Interviewer: What is the target?

Designer: An ATP-cone domain-containing protein from bacteria, possibly just one domain of it.

Interviewer: And the site?

Designer: A mostly helical surface, with greasy and aromatic side chains bordered by charged ones. The structures and binding effects I describe may be believable, but all are computed and none is measured.

Interviewer: The target sequence is: MNNVIKRDGTYEAFDPEKIKRVAKASGLEENEAQKVAENVSSWVKLKGKPVNTVDIRNEVVRELQSVNEYAANLYLWYETTKYKNQQ

The starting design, a 75-residue minibinder, is: NNEDLEKKQEELQSLVRQAQKLQRKLRKLLKNGSSKDAIRKVIKELQKVEKKQKKVAKPLFKAAEEADGDDDAVN

Backbone model:
């Protein structure tokens, strides 16, 4: 049920719609973004224990790369830029 | 408004597909042993597309984060 460990150590339910929104923001079409969300969801379920947000992010990158390397690069650029600006 | 975000989404999808086409063209040029000038021209075009992608994508990522109610685009 609460399959995600946030950076502050709290637990949260995994939400595939967050993954789908990110994949669409990375430039994927609706059906492509849905497939990425499904694959990440399956990956989380197969772990059999809660996963941290870093591991989910890495799996999102892998799934984006399998569809379109440039979408994956764009997501990585945004994530990198966001954390550099969080002083 | 939502119409502006949908137009940006469509533009981004087109730019992402354009980058893929340019990458395939680059791979063919390299395989065929094409001139350095031809290869450099495609690389420069890819760089231009990447710049456009970043400008278009930033508001889309921000909108996705707002829909999620936090700053993390994934959990």
């Amino acid at each position: 049920m609460n399959n995600v460990i946030k950076r502050d150590g709290t637990y949260e339910a995994f939400d595939p719609e967050k993954i789908k929104r990110v994949a669409k923001a990375s430039g994927l079409e609706e059906n492509e973004a849905q497939k990425v969300a499904e694959n990440v969801s399956s990956w989380v379920k197969l772990k059999g224990k809660p996963v941290n947000t870093v591991d989910i992010r890495n799996e999102v990158v892998r799934e984006l790369q399998s569809v379109n390397e440039y979408a994956a690069n764009l997501y990585l650029w945004y994530e990198t830029t966001k954390y550099k600006n969080q002083q | 408004n939502n119409e502006d975000l949908e137009k940006k989404q469509e533009e981004l999808q087109s730019l992402v597909r354009q980058a893929q086409k340019l990458q395939r063209k680059l791979r063919k040029l390299l395989k065929n042993g094409s001139s350095k000038d031809a290869i450099r021209k495609v690389i420069k075009e890819l760089q231009k597309v990447e710049k456009k992608q970043k400008k278009v994508a930033k508001p889309l990522f921000k909108a996705a984060e707002e829909a999620d109610g936090d700053d993390d685009a994934v959990n």

Each variant is compared with the working design, the best so far. What does Q9M do?

Designer: It is predicted to bind more weakly, so it is dropped. Gln9, in the binder's first helix, hydrogen-bonds to the backbone of the target's Lys24 and Leu28. Methionine still lies against Lys24 but cannot make those bonds, which probably explains the loss.

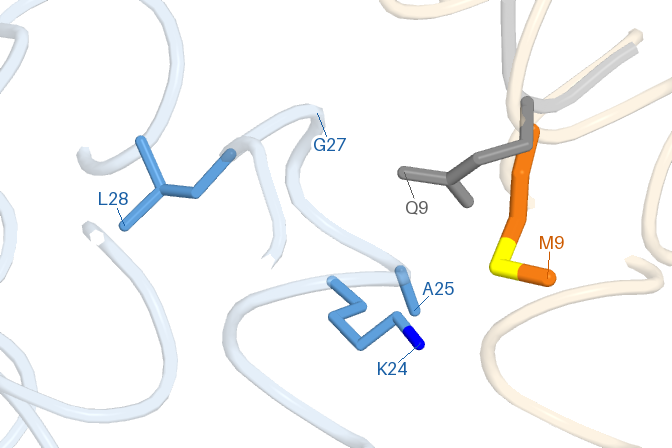
Q9M beside the target's Lys24 and Leu28, with the old side chain gray, the new one orange and target residues blue. These views use one predicted model apiece and draw its polar contacts as dashes; the text counts only contacts that most of the models share.

Interviewer: What about D68Q, in the second helix?

Designer: Predicted affinity falls, and Asp68 stays. The aspartate forms a salt bridge with the target's Arg21 and rests against its Lys18. Glutamine touches both but has no charge to offer them, and a new bridge from the binder's Asp72 to the target's Lys82 apparently does not compensate.

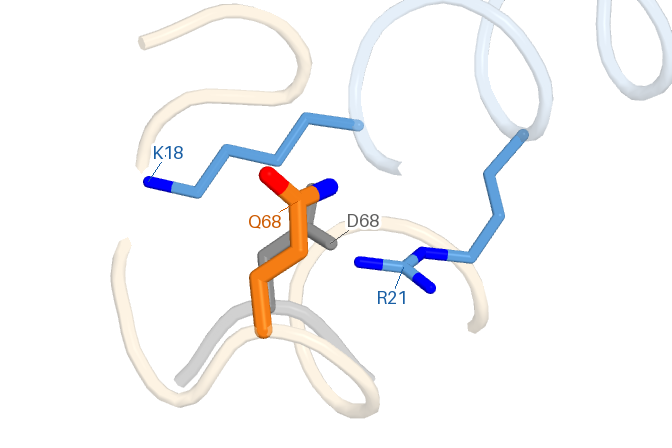
D68Q with the target's Lys18 and Arg21.

Interviewer: And Q20N, in the first helix?

Designer: Predicted binding is about the same, so the working design stands. Gln20 hydrogen-bonds to the target's Asn68, which the shorter asparagine hardly reaches. Either that bond is worth little, or a new one from the binder's Asn75 to the target's Tyr83 offsets it.

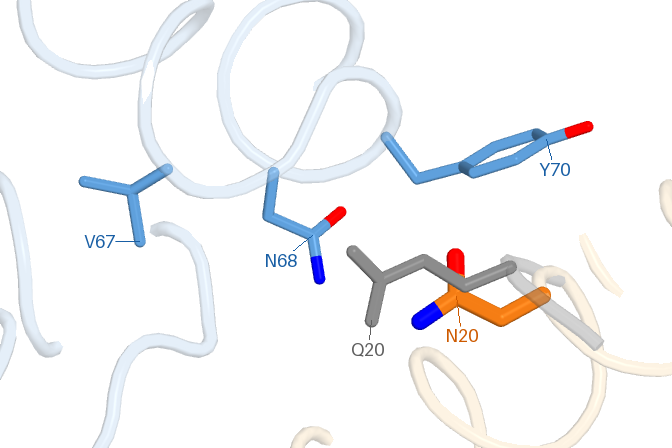
Q20N near the target's Asn68 and Tyr70.

Interviewer: How do Q23W and F61Q fare together?

Designer: They give a large predicted loss and are discarded. In the first helix, Gln23 hydrogen-bonds to the target's Tyr70. In the second, Phe61 nestles among the target's Ala25, Ser26, Leu74, Tyr75 and Tyr78. The variant cannot be placed reliably, so I have no new contacts to read. Removing that ring is a plausible cause, but the bulky tryptophan could contribute too.

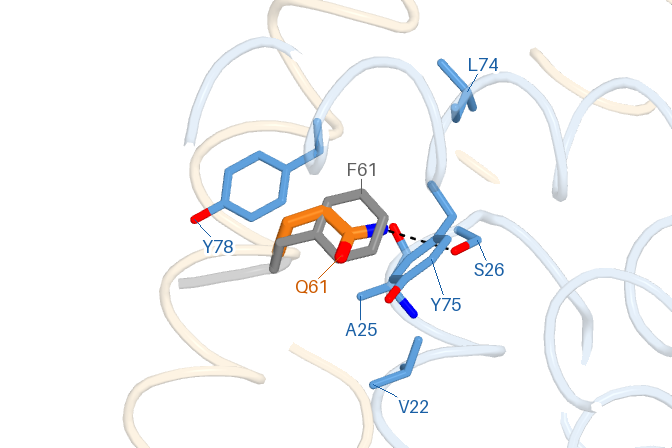
F61Q with the target's Ala25, Ser26, Leu74, Tyr75 and Tyr78.

Interviewer: What happens with F61M and D71E?

Designer: This variant is predicted to bind more weakly, and neither substitution is kept. Methionine retains most of Phe61's neighbours but loses the target's Leu74. In the binder's tail loop, Asp71 has a backbone hydrogen bond to the target's Lys82, which Glu71 only grazes. Either change could be responsible.

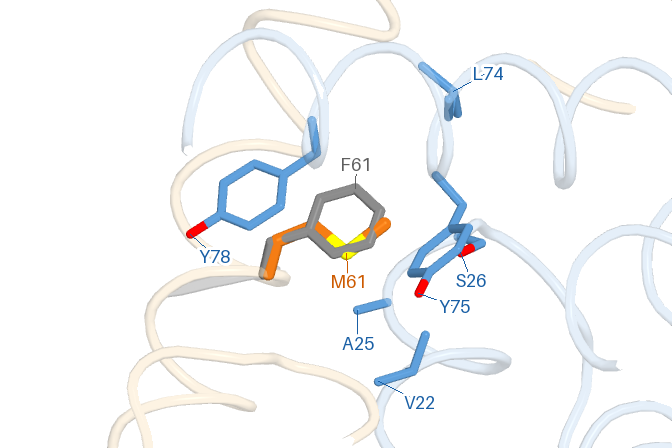
F61M among the target's Ala25, Ser26, Leu74, Tyr75 and Tyr78.

Interviewer: And V16Q with A73L?

Designer: Predicted affinity rises, and this becomes the working design. Val16, in the first helix, simply leans on the target's Asn68. Glutamine hydrogen-bonds to that residue and to the backbone of Ser26, while touching the target's Gly27, Tyr70 and Ala71.

In the tail, Ala73 makes almost no contact, whereas leucine reaches the target's Val22, Arg57, Val60 and Tyr75. The binder's Gln20 lets go of Asn68, and its Asp71 gains a salt bridge with the target's Lys6. Added hydrogen bonds and greater hydrophobic burial could both help, and I cannot divide the credit.

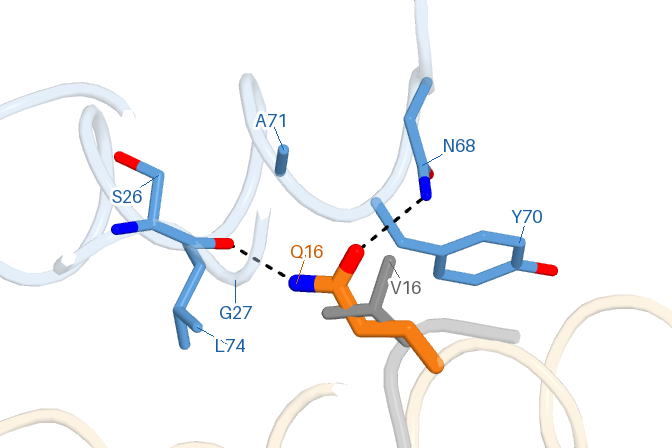
V16Q with the target's Ser26, Gly27, Asn68, Tyr70 and Ala71.

Interviewer: What comes of A64S and D71L?

Designer: A predicted loss, so both are left behind. Ala64, in the second helix, sits against the target's Arg21, while serine scarcely meets it. Asp71 now pairs with the target's Lys6 and Lys18, and leucine trades those salt bridges for contact with its Tyr78. Losing the charge pairs seems costly, though the serine may share the blame.

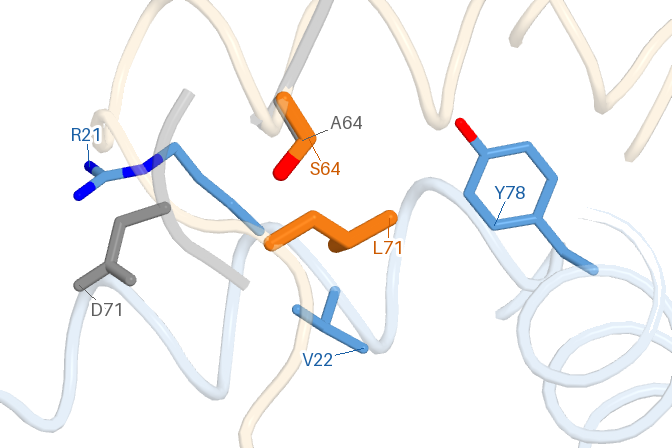
D71L and A64S with the target's Arg21, Val22 and Tyr78, the old binder laid onto the new pose.

Interviewer: How about K58F, in the second helix?

Designer: Predicted affinity holds steady, and Lys58 remains. The lysine only brushes the target's Trp77 and Tyr78, while phenylalanine settles against both. Meanwhile the binder's tail loses contact with the target's Tyr83 and a backbone bond to its Arg7, which may cancel any benefit.

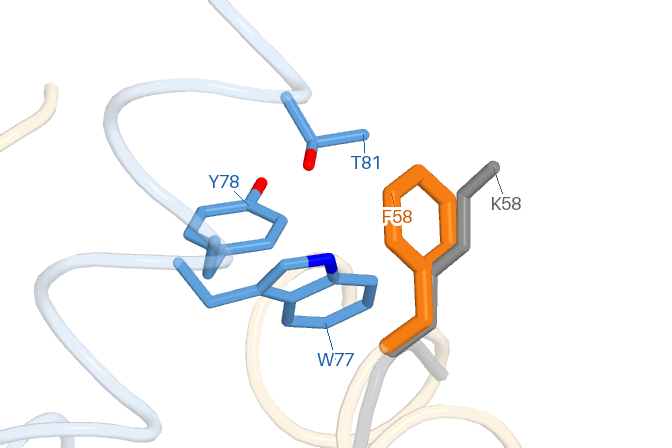
K58F beside the target's Trp77 and Tyr78.

Interviewer: What does L12Y do in the first helix?

Designer: It is predicted to bind much more weakly, so we keep Leu12. Leucine fits against the target's Gly27 and Leu74. Tyrosine retains both and adds a hydrogen bond to the backbone of Ser26, but the binder's Gln9 and Gln13 lose contact with the target's Lys24 and Glu29, respectively. I suspect the ring is too large and displaces its neighbours.

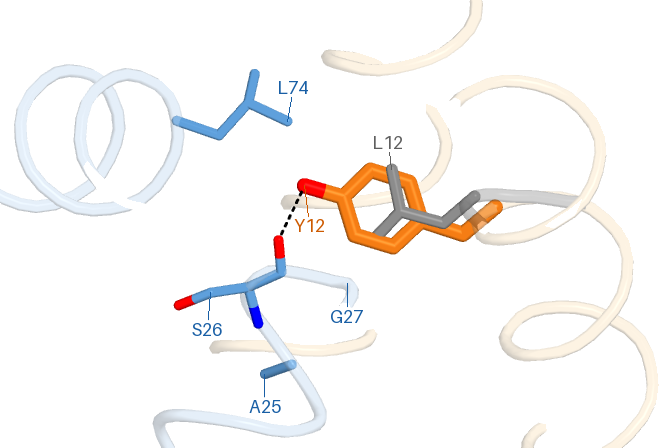
L12Y with the target's Ser26, Gly27 and Leu74.

Interviewer: And L12F combined with Q53H?

Designer: Predicted affinity drops sharply, and the pair is set aside. Phe12 touches the same target residues as the tyrosine, while the binder's Gln13 and Gln16 lose their hydrogen bonds to the target's backbone. In the second helix, histidine gives up most of Gln53's contact with the target's Leu74. The result fits crowding by a ring at position 12, although His53 may add to the damage.

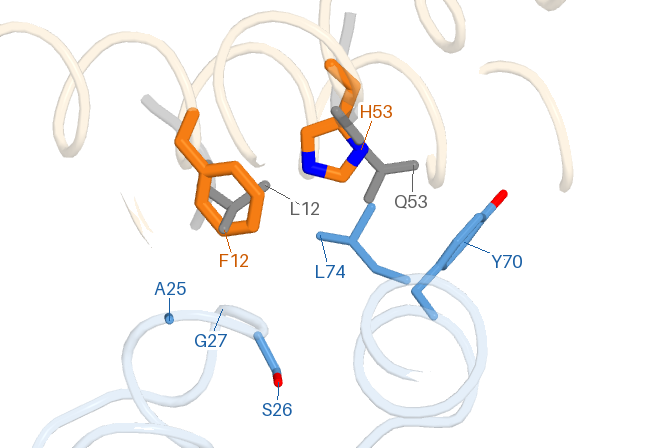
L12F and Q53H near the target's Ser26, Gly27 and Leu74.

Interviewer: What about Q13E?

Designer: That is a predicted gain, and it joins the working design. Gln13, in the first helix, hydrogen-bonds to the backbone of the target's Leu28. Glutamate gives up that bond, stays against Leu28 and forms a salt bridge with the target's Lys24. It also lies near the target's negative Glu29, but the attraction appears to outweigh the repulsion.

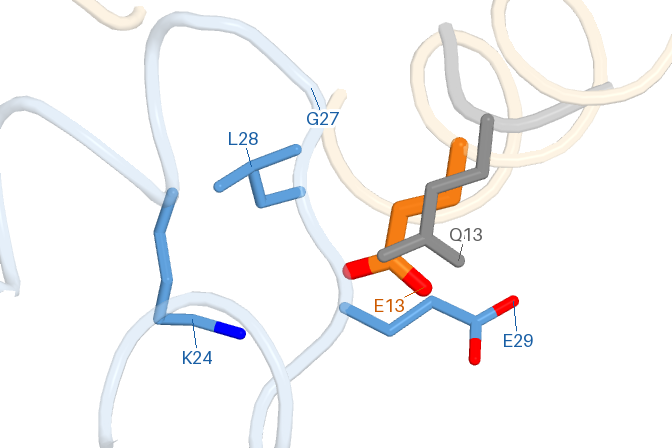
Q13E with the target's Lys24, Leu28 and Glu29.

Interviewer: How does V74R fare in the tail?

Designer: There is no real change in predicted binding, so valine stays. The backbone of Val74 hydrogen-bonds to the target's Arg7 and Thr53, and the residue rests against Arg57 and Tyr83. Arginine keeps most of this and reaches the target's Glu79, but loses the bond to Arg7 and puts a positive charge near it. Those effects may balance.

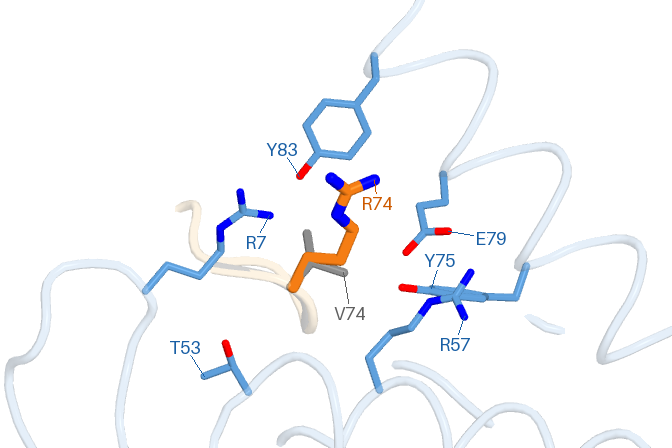
V74R among the target's Arg7, Thr53, Arg57, Glu79 and Tyr83.

Interviewer: And Q20M?

Designer: Predicted affinity is essentially level, and the substitution is not adopted. Gln20 at this point just touches the target's Asn68. Methionine adds contact with its Tyr70, and the binder's Arg27 picks up a salt bridge to the target's Glu69. The contacts do not explain why these bring no benefit. With asparagine also neutral, position 20 looks tolerant.

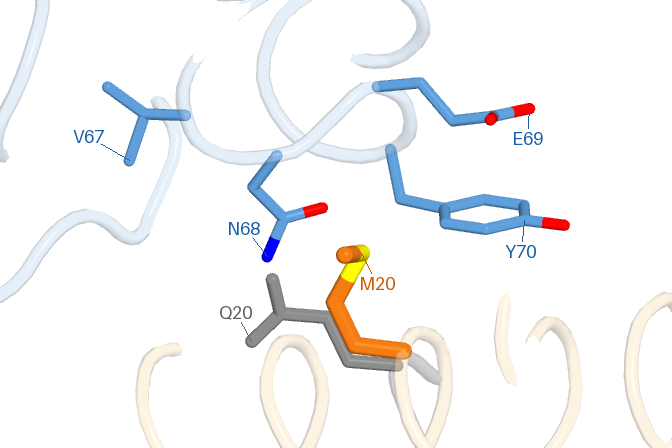
Q20M near the target's Asn68, Glu69 and Tyr70.

Interviewer: What happens with Q53M and K54R, neighbours in the second helix?

Designer: The variant is predicted to bind more tightly, and both are carried forward. Met53 lies against the target's Leu74 as glutamine did, but offers a greasier partner. Lys54 touches the target's Trp77, while arginine spans both Trp77 and Leu74.

The binder's Gln16 and Gln20 also regain hydrogen bonds to the target's Asn68, and its Gln23 switches its bond from the target's Tyr70 to Glu69. Better coverage of Leu74 is a reasonable explanation, though neither substitution is tested alone.

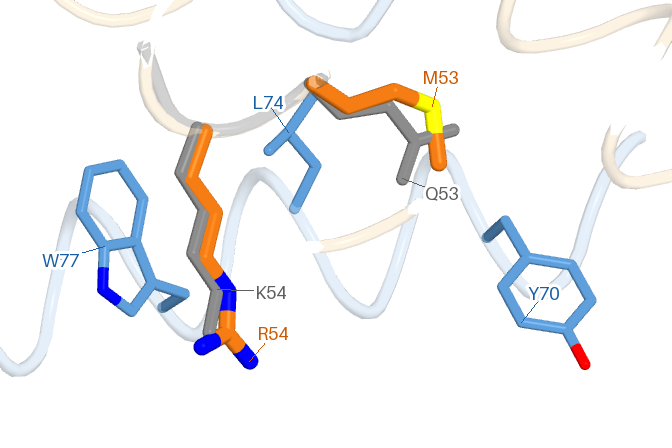
Q53M and K54R with the target's Tyr70, Leu74 and Trp77.

Interviewer: What about R17H with Q20E, in the first helix?

Designer: Binding is predicted to weaken, so the working design is unchanged. Arg17 forms a salt bridge with the target's Glu29, which the shorter, mostly neutral histidine can hardly reach. Glu20 keeps glutamine's hydrogen bond to the target's Asn68, with less surrounding contact. The bridge from the binder's Glu13 to the target's Lys24 also disappears. I suspect the lost bridges, but cannot rule out the new charge at position 20.

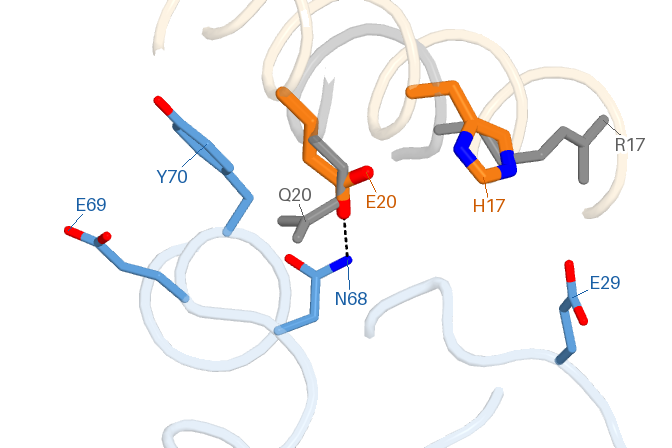
R17H and Q20E with the target's Glu29 and Asn68.

Interviewer: How do F61Q and E65Q do?

Designer: The predicted loss is large, and both are rejected. Gln61 hydrogen-bonds to the target's Ser26 but loses Leu74, and puts a polar group where the ring was. Further along the second helix, Glu65 hydrogen-bonds to the target's Tyr78 and forms a salt bridge with its Lys82. Glutamine does neither. Both the hydrophobic contact and its polar border suffer, so either could drive the result.

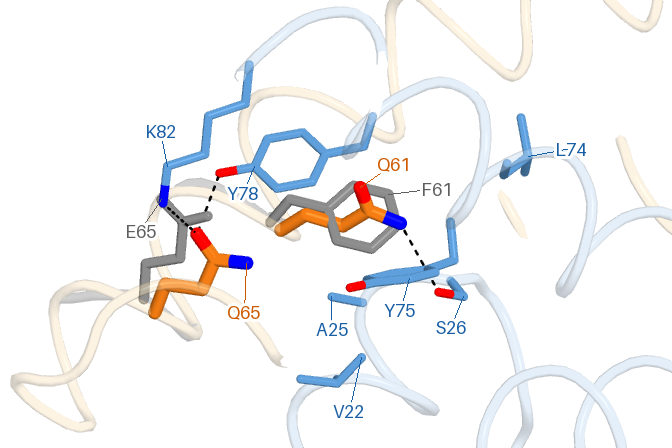
F61Q and E65Q with the target's Ser26, Leu74, Tyr75, Tyr78 and Lys82.

Interviewer: And M53F with A57S?

Designer: Predicted affinity falls steeply, so Met53 and Ala57 stay. Both sit in the second helix against the target's Leu74. Their replacements do too, and Phe53 also reaches the target's Tyr70. However, the binder's Glu50 loses Tyr70, its Glu13 loses the bridge to Lys24, and its Gln20 loses the bond to Asn68. The ring may shift the fit, or serine's hydroxyl may be poorly suited to a greasy spot.

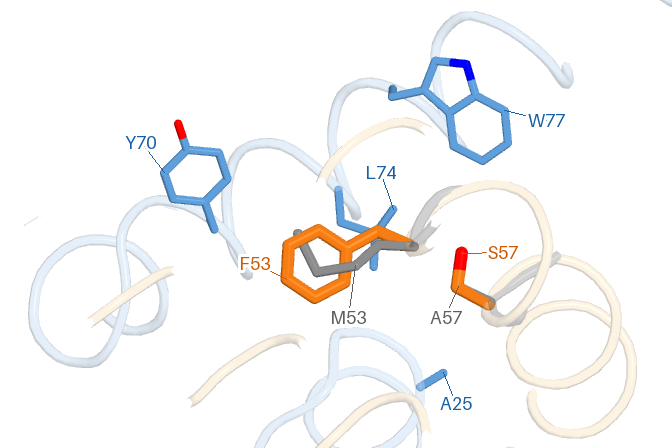
M53F and A57S beside the target's Tyr70 and Leu74.

Interviewer: What does F61E do?

Designer: It is predicted to bind far more weakly and is not kept. Of Phe61's target neighbours, glutamate retains only Tyr78, and the binder adopts a different pose. This substitution stands alone, so it is the clearest evidence that the position matters. Burying a charge in that largely hydrophobic pocket is probably too costly.

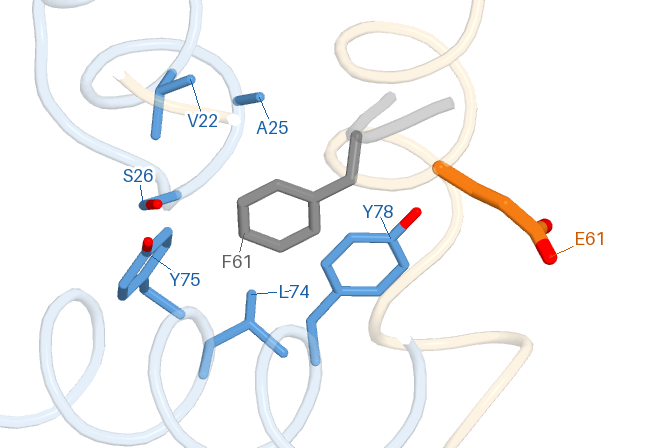
F61E with the target's Ala25, Ser26, Leu74, Tyr75 and Tyr78.

Interviewer: Which design comes out best overall?

Designer: The one carrying Q13E, V16Q, Q53M, K54R and A73L. It is predicted to bind much more tightly than the start, and its interface is modelled with confidence.

Its sequence is: NNEDLEKKQEELESLQRQAQKLQRKLRKLLKNGSSKDAIRKVIKELQKVEKKMRKVAKPLFKAAEEADGDDDLVN

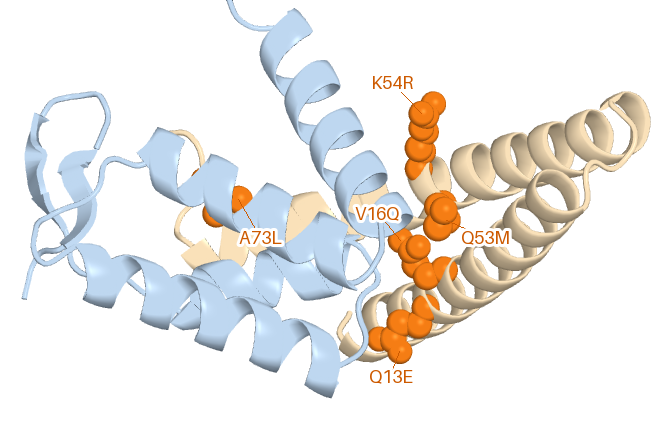
The whole final complex, with the target pale blue, the binder pale orange and the side chains that differ from the start as orange spheres.

Interviewer: So what does this target want from a binder?

Designer: The predictions favor a closely fitted hydrophobic centre. The binder's Phe61 fills the pocket by the target's Ala25, Tyr75 and Tyr78, while its Leu12, Met53, Arg54 and Ala57 cover the target's Leu74. They also favor the pairing of a hydrogen-bonding Gln16 with a greasy Leu73 in the tail.

Around that centre, they favor a backbone-binding glutamine at binder position 9 and complementary charges: Glu13 for the target's Lys24, and Asp68 for its Arg21. Paired substitutions suggest, less firmly, keeping the binder's Arg17, Glu65 and Asp71 for their salt bridges.

Avoid polar or charged residues at binder position 61, rings at 12 and possibly 53, and neutralizing the charge pairs. Positions 20, 58 and 74 accept some change, but extra contacts there bring no predicted gain.